User: The target is sulfurtransferase TusE, from unclassified Bacteroidota, and the binder is a 75-residue minibinder.

Target: MATIELGGKVFEIDGDGFLTDPAVWNDEVATLFAKADGIEEMNDKHWAIVRIIRNNFEEKGNAPMIRMICQETGLKLREIYELFPLGPARGACRVAGLPKPDGCV

Starting binder, the first parent sequence: MSRQEIIRIIREFLEIARRNGNRFSPREHEEAKRLFEENGFDDMGVDLDDPEDLILLLEAALDELEMMERRDRNQ

This is the structural model for those sequences.
């Protein structure tokens, strides 16, 4: 069991840095994880991506495919990596508070 | 072409790019571009003629294909 302290709060994470309990996630938690990745302030595009990921997880239990994110946001792949330098999997999914993706490891 | 074969080819292209400062020869670039055109990976707003976009697509496609492989193994 690992933990991380962000903004004076302590969160349980797995060995890859993903939240172990998705129920603790909220918008404040997302901003704290984003800051840890170097995203000092999340803009409307960041939130659009995070919202798509979170909704897909809550409905289907999985992260969405990257192409679905591109299609729903109208963003180019380059723009997604500009917004989340660690990419959609390790960056955006972790900010969205998903547990480690199913079948990983 | 199978998903596993596509994954292997993408890994080889990424390894070549890493060795050569994130660059491809013109022949390597055209081969990678053709891979994506023939297998339906050109719908992410990518300019296949832009070398930087091509490398981003290689990375993103690898992540998606590996995720699909893992999900199939868990069924």
């Amino acid at each position: 069991m690992a933990t991380i302290e962000l903004g004076g709060k302590v969160f349980e994470i797995d060995g890859d840095g993903f939240l172990t309990d998705p129920a603790v996630w909220n918008d404040e938690v997302a901003t704290l994880f984003a800051k840890a990745d170097g995203i000092e302030e999340m803009n409307d595009k960041h939130w659009a991506i995070v919202r798509i990921i979170r909704n897909n997880f809550e409905e289907k239990g999985n992260a969405p495919m990257i192409r679905m994110i591109c299609q729903e946001t109208g963003l180019k792949l380059r723009e997604i990596y500009e917004l989340f330098p660690l990419g959609p999997a390790r960056g955006a999914c972790r900010v969205a508070g998903l547990p480690k993706p199913d079948g990983c490891v | 072409m199978s998903r596993q074969e596509i994954i292997r080819i993408i890994r080889e292209f990424l390894e070549i790019a890493r060795r050569n400062g994130n660059r491809f020869s013109p022949r390597e670039h055209e081969e990678a571009k053709r891979l994506f055109e023939e297998n339906g990976f050109d719908d992410m707003g990518v300019d296949l003629d832009d070398p930087e976009d091509l490398i981003l697509l290689l990375e993103a496609a690898l992540d998606e294909l590996e995720m699909m492989e893992r999900r199939d193994r868990n069924q």

Structures and binding effects alike are computed from modelled complexes, not measured. What is the net effect on predicted binding when the parent sequence is altered to give the Val46→Asp variant?

Reply: A net loss in predicted binding. Val46 sits in the binder's loop before its third helix, where it packs against the target's Leu77. With Asp46 the model no longer places the complex reliably, so there are no new contacts to read. The likely reason is polarity: a charged side chain is a poor partner for leucine. Val46 stays.

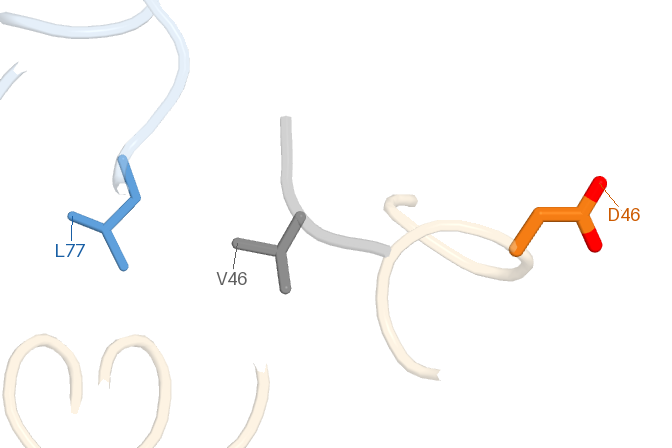
Val46→Asp in close-up, laid onto the earlier design's pose, with the old side chain gray, the new one orange and the target's Leu77 blue. These views use one predicted model apiece and draw its polar contacts as dashes; a bond that most other predictions lack is treated as absent in the text.

User: Does Arg70→Leu do anything to binding at all?

Reply: Yes, it is predicted to weaken it. Arg70, on the binder's third helix, makes only light contact with the target's Gly103 and Cys104. Leu70 instead grazes Pro101. Leucine gives up arginine's charge and hydrogen-bonding ability, which may matter beside this exposed loop, but such slight contacts don't settle it. Arg70 is kept.

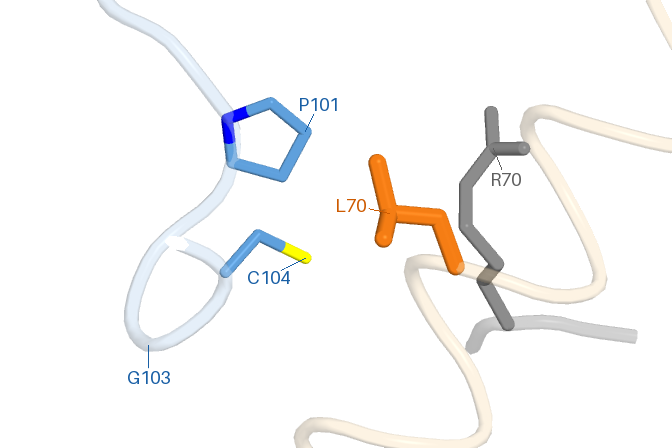
Arg70→Leu beside the target's Pro101, Gly103 and Cys104.

User: Does Leu57→Thr + Asp63→Glu + Glu64→Gln render the binder less effective at binding the target?

Reply: Yes, much less effective, by prediction. All three positions are on the third helix. In the parent sequence, Leu57 packs on the target's Leu77, and Asp63 lightly touches Ile66 and Tyr81. Glu64 does more: it packs on Met65 and Ile66, hydrogen-bonds to the backbone of Ile66 and forms a salt bridge with Arg67. The variant has no dependable modelled pose, and with three substitutions made together, the blame can't be assigned. None is carried forward.

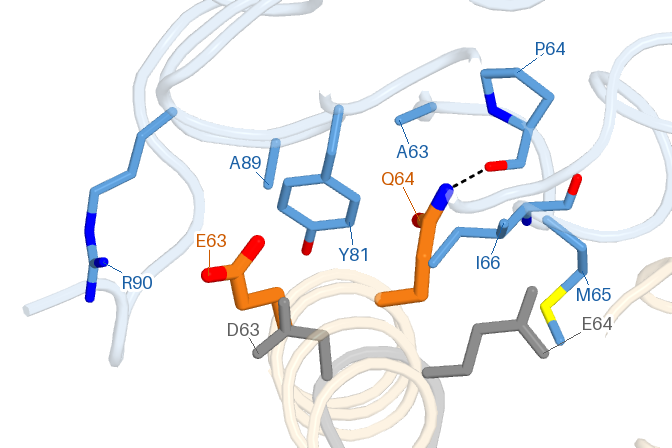
Asp63→Glu and Glu64→Gln, with target residues including Met65, Ile66 and Tyr81.

User: If the Gly45→Asp variant were made, would it lose grip on the target?

Reply: Yes, its grip is expected to loosen. Gly45 is a loop residue that just reaches the target's Lys76. An acid near a lysine sounds favorable on charge alone, yet the variant's pose is unreliable and shows no such pairing. The contacts don't explain the loss. Glycine remains.

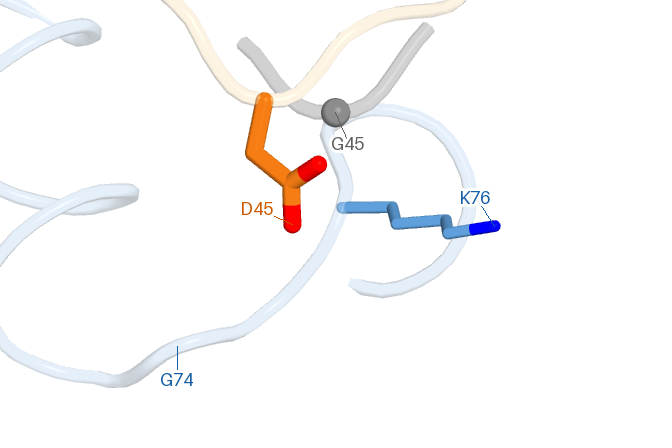
Gly45→Asp near the target's Gly74 and Lys76.

User: If Leu54→Ile + Glu59→Met + Glu66→Ile were the only difference from the parent sequence, would binding remain the same?

Reply: No, it is predicted to increase. All three lie on the third helix. Residue 54 has no steady target contact before or after. Glu59 only brushes the target's Tyr81, whereas Met59 packs on it; Glu66 has no steady contact, whereas Ile66 lightly touches Gly103. Elsewhere, Gly45 gains a backbone-to-backbone hydrogen bond with Leu77, Glu52 packs on Arg78, and Leu56 packs on Leu77. Methionine's greasy side chain probably suits the tyrosine better than a charged one, but the gain belongs to the trio. All three join the parent sequence.

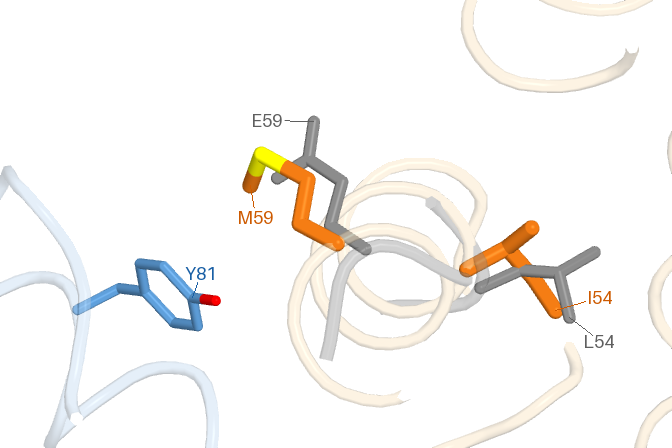
Leu54→Ile and Glu59→Met, with the target's Tyr81.

User: From that new parent sequence, what is the net effect of Leu56→Asp?

Reply: A large net loss in predicted binding. Leu56, on the third helix, packs on the target's Leu77, Arg78 and Tyr81. Asp56 leaves no trustworthy pose. Arg78 might seem to invite an acid, but the substitution swaps a greasy side chain for a charged one, which probably costs more beside Leu77 and Tyr81. Leu56 stays.

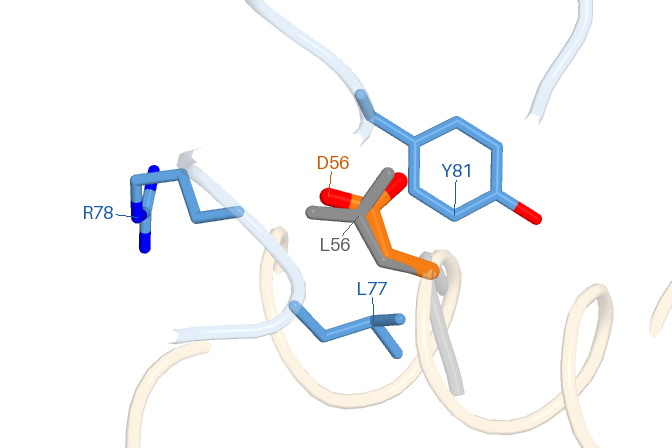
Leu56→Asp, laid onto the earlier design's pose, with the target's Leu77, Arg78 and Tyr81.

User: Does Glu64→Gln, now on its own, do anything to binding?

Reply: Yes, it weakens it severely in the predictions. In the current parent sequence, Glu64 packs on the target's Met65 and Arg67, hydrogen-bonds to the backbone of Ile66 and Arg67, and forms a salt bridge with Arg67. Gln64 yields no dependable pose. Glutamine is nearly the same size but uncharged, so it cannot form that salt bridge, which is probably what hurts. Glu64 is retained.

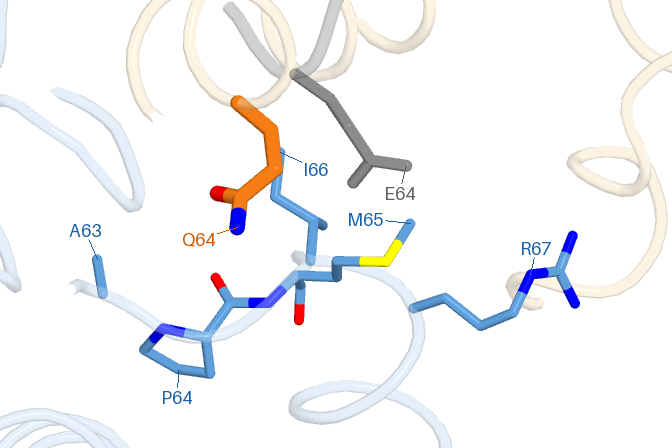
Glu64→Gln, with target residues including Met65, Ile66 and Arg67.

User: Does Asn22→Gly render the binder less effective at binding the target?

Reply: No; it is predicted to be about equally effective. Residue 22 is in a loop and has no steady contact with the target as either asparagine or glycine, which fits the flat result. The parent sequence keeps Asn22.

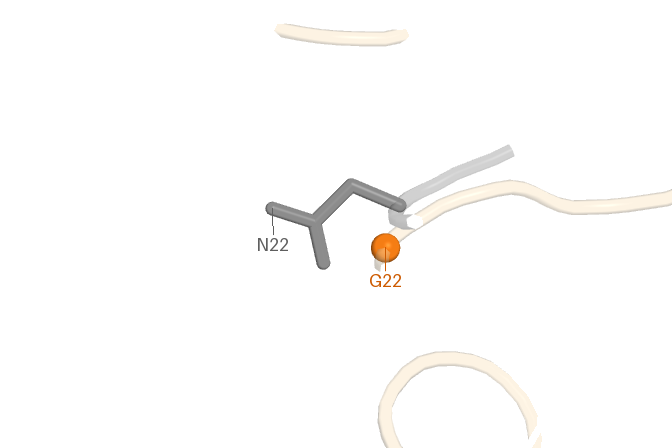
Asn22→Gly, with no target residue close enough to be drawn.

User: If the Met68→Glu variant were made, would it lose grip on the target?

Reply: Yes, its grip is predicted to loosen, even though a salt bridge appears. Met68, on the third helix, packs on the target's Met65. Glu68 still does, and also pairs with Arg67. Meanwhile the binder's loop loses Asp43's salt bridge with Arg67, Gly40's backbone hydrogen bond to Arg67, and Gly45's backbone pairing with Leu77. Met44 gains packing on Leu77 and Ile66 on Val105. The new acid may simply compete with Asp43 for the same arginine. Met68 stays.

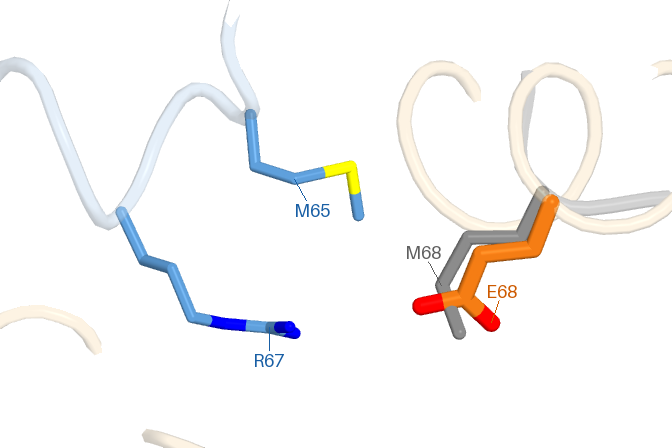
Met68→Glu beside the target's Met65 and Arg67.

User: If Asp43→Glu + Leu56→Tyr + Arg71→Met were the only difference from the parent sequence, would binding remain the same?

Reply: No, it is predicted to decrease sharply. Asp43, in the loop, forms a salt bridge with the target's Arg67. On the third helix, Leu56 packs on Leu77, Arg78 and Tyr81, while Arg71 packs on Asn62 and Met65 and hydrogen-bonds to the backbone of Ala63. The variant's pose can't be trusted. Methionine cannot replace Arg71's hydrogen bond, but the harm can't be divided among the three. All are dropped.

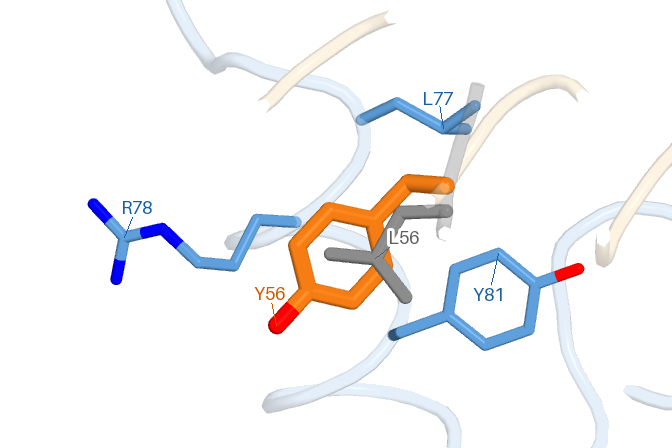
Leu56→Tyr, with the target's Leu77, Arg78 and Tyr81.

User: What is the net effect of Leu56→Phe + Met67→Phe + Met68→Gly?

Reply: A large net loss in predicted binding. These are all third-helix positions. Leu56 has the contacts just described, Met67 packs on the target's Met65 and Cys104, and Met68 packs on Met65. No reliable pose emerges for the variant. Glycine has no side chain with which to replace Met68's packing, though the two phenylalanines could be equally at fault. The parent sequence is unchanged.

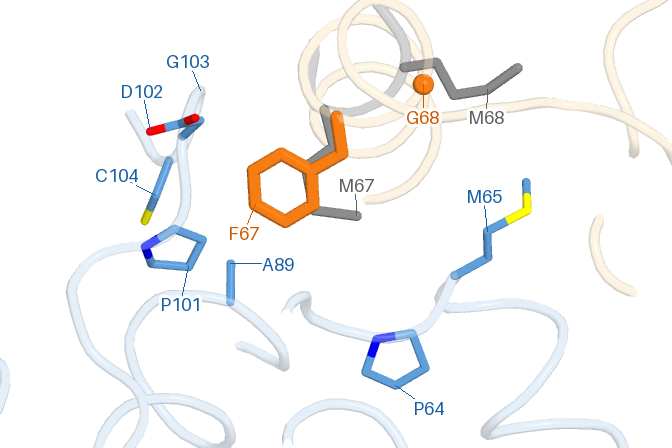
Met67→Phe and Met68→Gly, with target residues including Met65, Asp102 and Cys104.

User: Does Met44→Phe + Val46→Ala + Met67→Arg do anything to binding?

Reply: Yes, it is predicted to weaken it greatly. In the loop, Met44 packs on the target's Ile66 and Arg67; Phe44 packs on Arg67, Cys70 and Leu77. Val46 packs on Leu77, while the smaller Ala46 has no steady contact. On the helix, Met67 packs on Met65 and Cys104; Arg67 of the binder keeps Met65 and hydrogen-bonds to the backbone of Ala63 and Pro64. Asp63 gains packing on Ile66, but the loop loses Asp43's salt bridge and Gly40's backbone bond, both to the target's Arg67, and Gly45's backbone bond to Leu77. Those losses fit the result without showing which substitution causes it. None is kept.

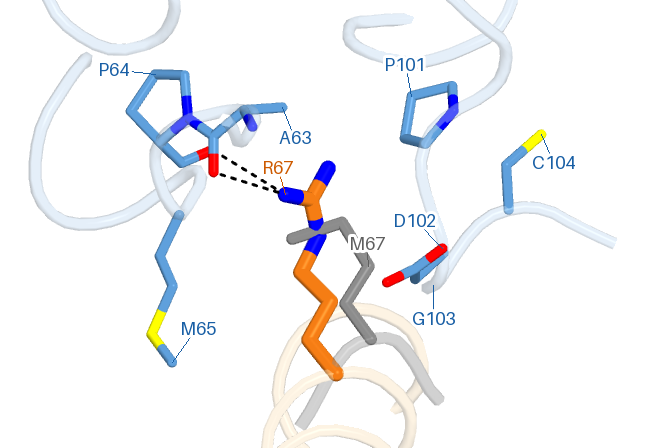
Met67→Arg, with target residues including Ala63, Pro64, Met65 and Asp102.

User: Does Leu57→Phe render the binder less effective at binding the target?

Reply: Yes, far less effective, by prediction. Leu57, on the third helix, packs on the target's Leu77, and Phe57 leaves no dependable pose. Since phenylalanine is also greasy, its bulk is the likelier problem. Leu57 stays.

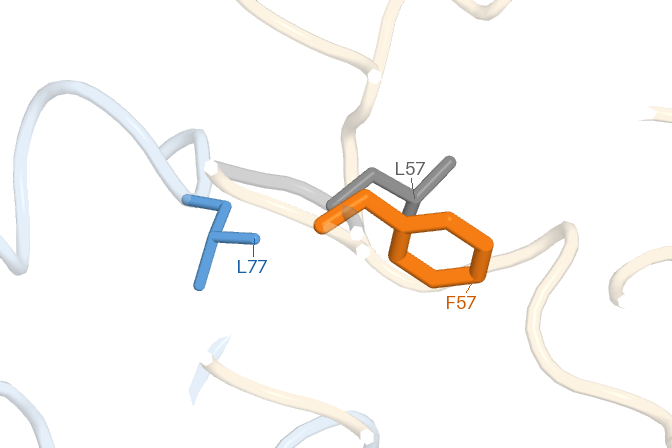
Leu57→Phe beside the target's Leu77.

User: If the Gly45→Arg variant were made, would it lose grip on the target?

Reply: No, its grip is predicted to tighten. Loop residue Gly45 offers only a backbone-to-backbone hydrogen bond with the target's Leu77. Arg45 keeps that bond and adds packing on Cys70, Gly74 and Leu75. Asp43 also packs on Arg67, while Met44 loses Ile66. The long side chain probably supplies contact that glycine cannot. Arg45 enters the parent sequence.

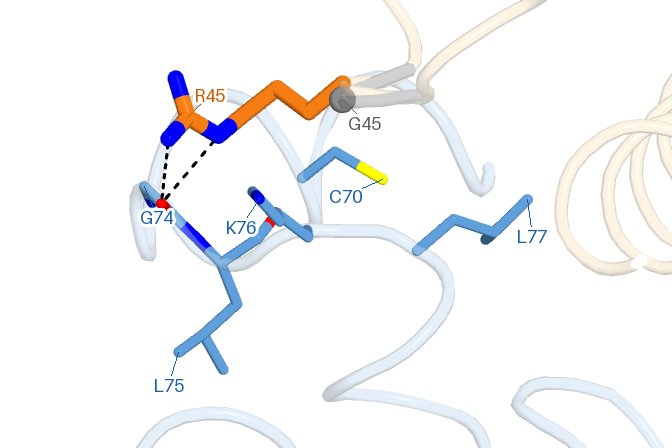
Gly45→Arg, with target residues including Cys70, Gly74, Leu75 and Leu77.

User: If Leu57→Ala were the only difference from this parent sequence, would binding remain the same?

Reply: No, it is predicted to decrease. Leu57 packs on the target's Leu77; Ala57 only skims it. Arg45 also loses its packing on Leu75, and Leu56 its packing on Leu77. Alanine is probably too small to fill leucine's place. Leu57 is kept.

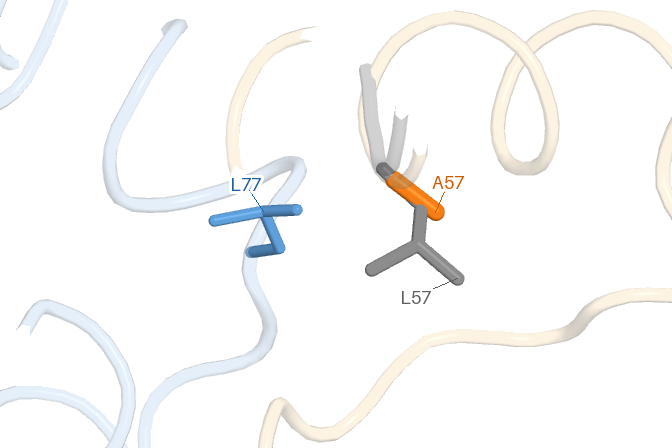
Leu57→Ala beside the target's Leu77.

User: What is the net effect of Met67→Lys?

Reply: A net gain in predicted binding. On the third helix, Met67 packs on the target's Met65 and Asp102. Lys67 keeps both, adds Gly103 and hydrogen-bonds to the backbone of Pro64. Nearby, Asp63 packs on Ile66 and hydrogen-bonds to the backbone of Cys104, and Arg70 does so to that of Asp102. In exchange, Glu64 loses its backbone hydrogen bonds and Arg45 its packing on Cys70. Lysine probably works because it is long enough to keep the packing while adding a polar end. It is carried forward.

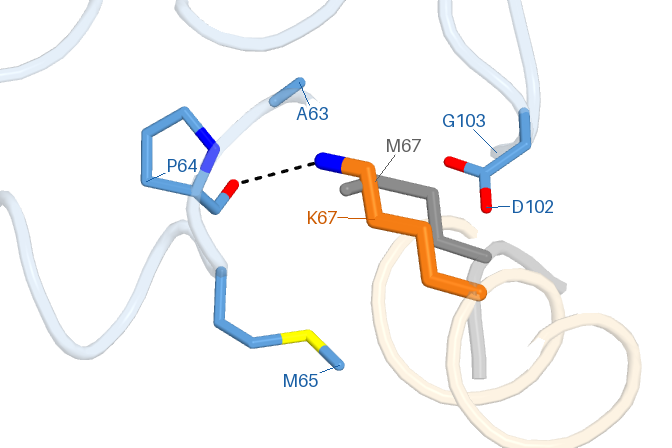
Met67→Lys, with target residues including Pro64, Met65, Asp102 and Gly103.

User: Which design is best overall?

Reply: This last one, carrying Gly45→Arg, Leu54→Ile, Glu59→Met, Glu66→Ile and Met67→Lys. It is predicted to bind far better than the starting design, with a confidently modelled interface.

Final binder: MSRQEIIRIIREFLEIARRNGNRFSPREHEEAKRLFEENGFDDMRVDLDDPEDIILLLMAALDELIKMERRDRNQ

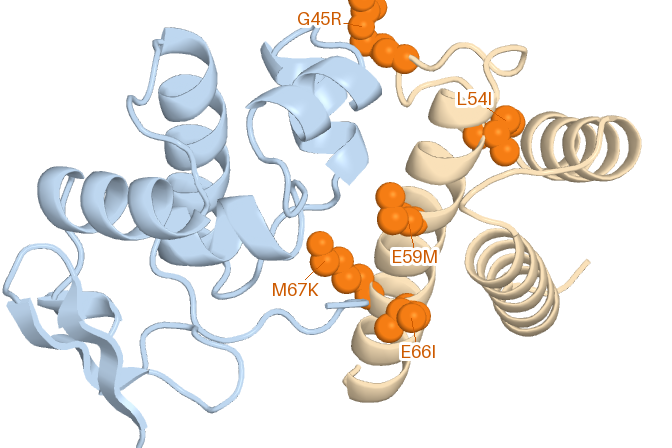
The whole final complex, target pale blue and binder pale orange, with the side chains that differ from the start shown as orange spheres.

User: So what does this target want from a binder?

Reply: The predictions favor a greasy center with charged and polar contacts around it. At the center, Leu56 and Leu57 meet the target's Leu77, and Leu56 also meets Arg78 and Tyr81. Position 57 wants leucine's size: alanine and phenylalanine each lose on their own. At 56, aspartate alone does badly; tyrosine and phenylalanine fail only in company, so the case against them is weaker. Val46 should stay greasy, and Met59 is a reasonable partner for Tyr81, though its gain came within a trio.

Around that center, Glu64 needs its negative charge for the target's Arg67, which Asp43 also pairs with. Adding another acid at 68 is predicted to hurt. Asp50, Glu52 and Asp53 form salt bridges with Arg78 and are untested, so they are best left alone.

At the edges, long, positively charged side chains do well: Arg45 along Gly74 and Leu75, and Lys67 by Pro64, Met65 and Asp102. Arginine at 67 failed only alongside two other substitutions, so it isn't ruled out. Arg70 and Arg71 reach the backbone of Asp102 and Ala63; leucine at 70 is predicted to be worse, while methionine at 71 was never isolated. Avoid acids at 45, 46 and 56, and expect little from positions that don't touch the target, such as 22.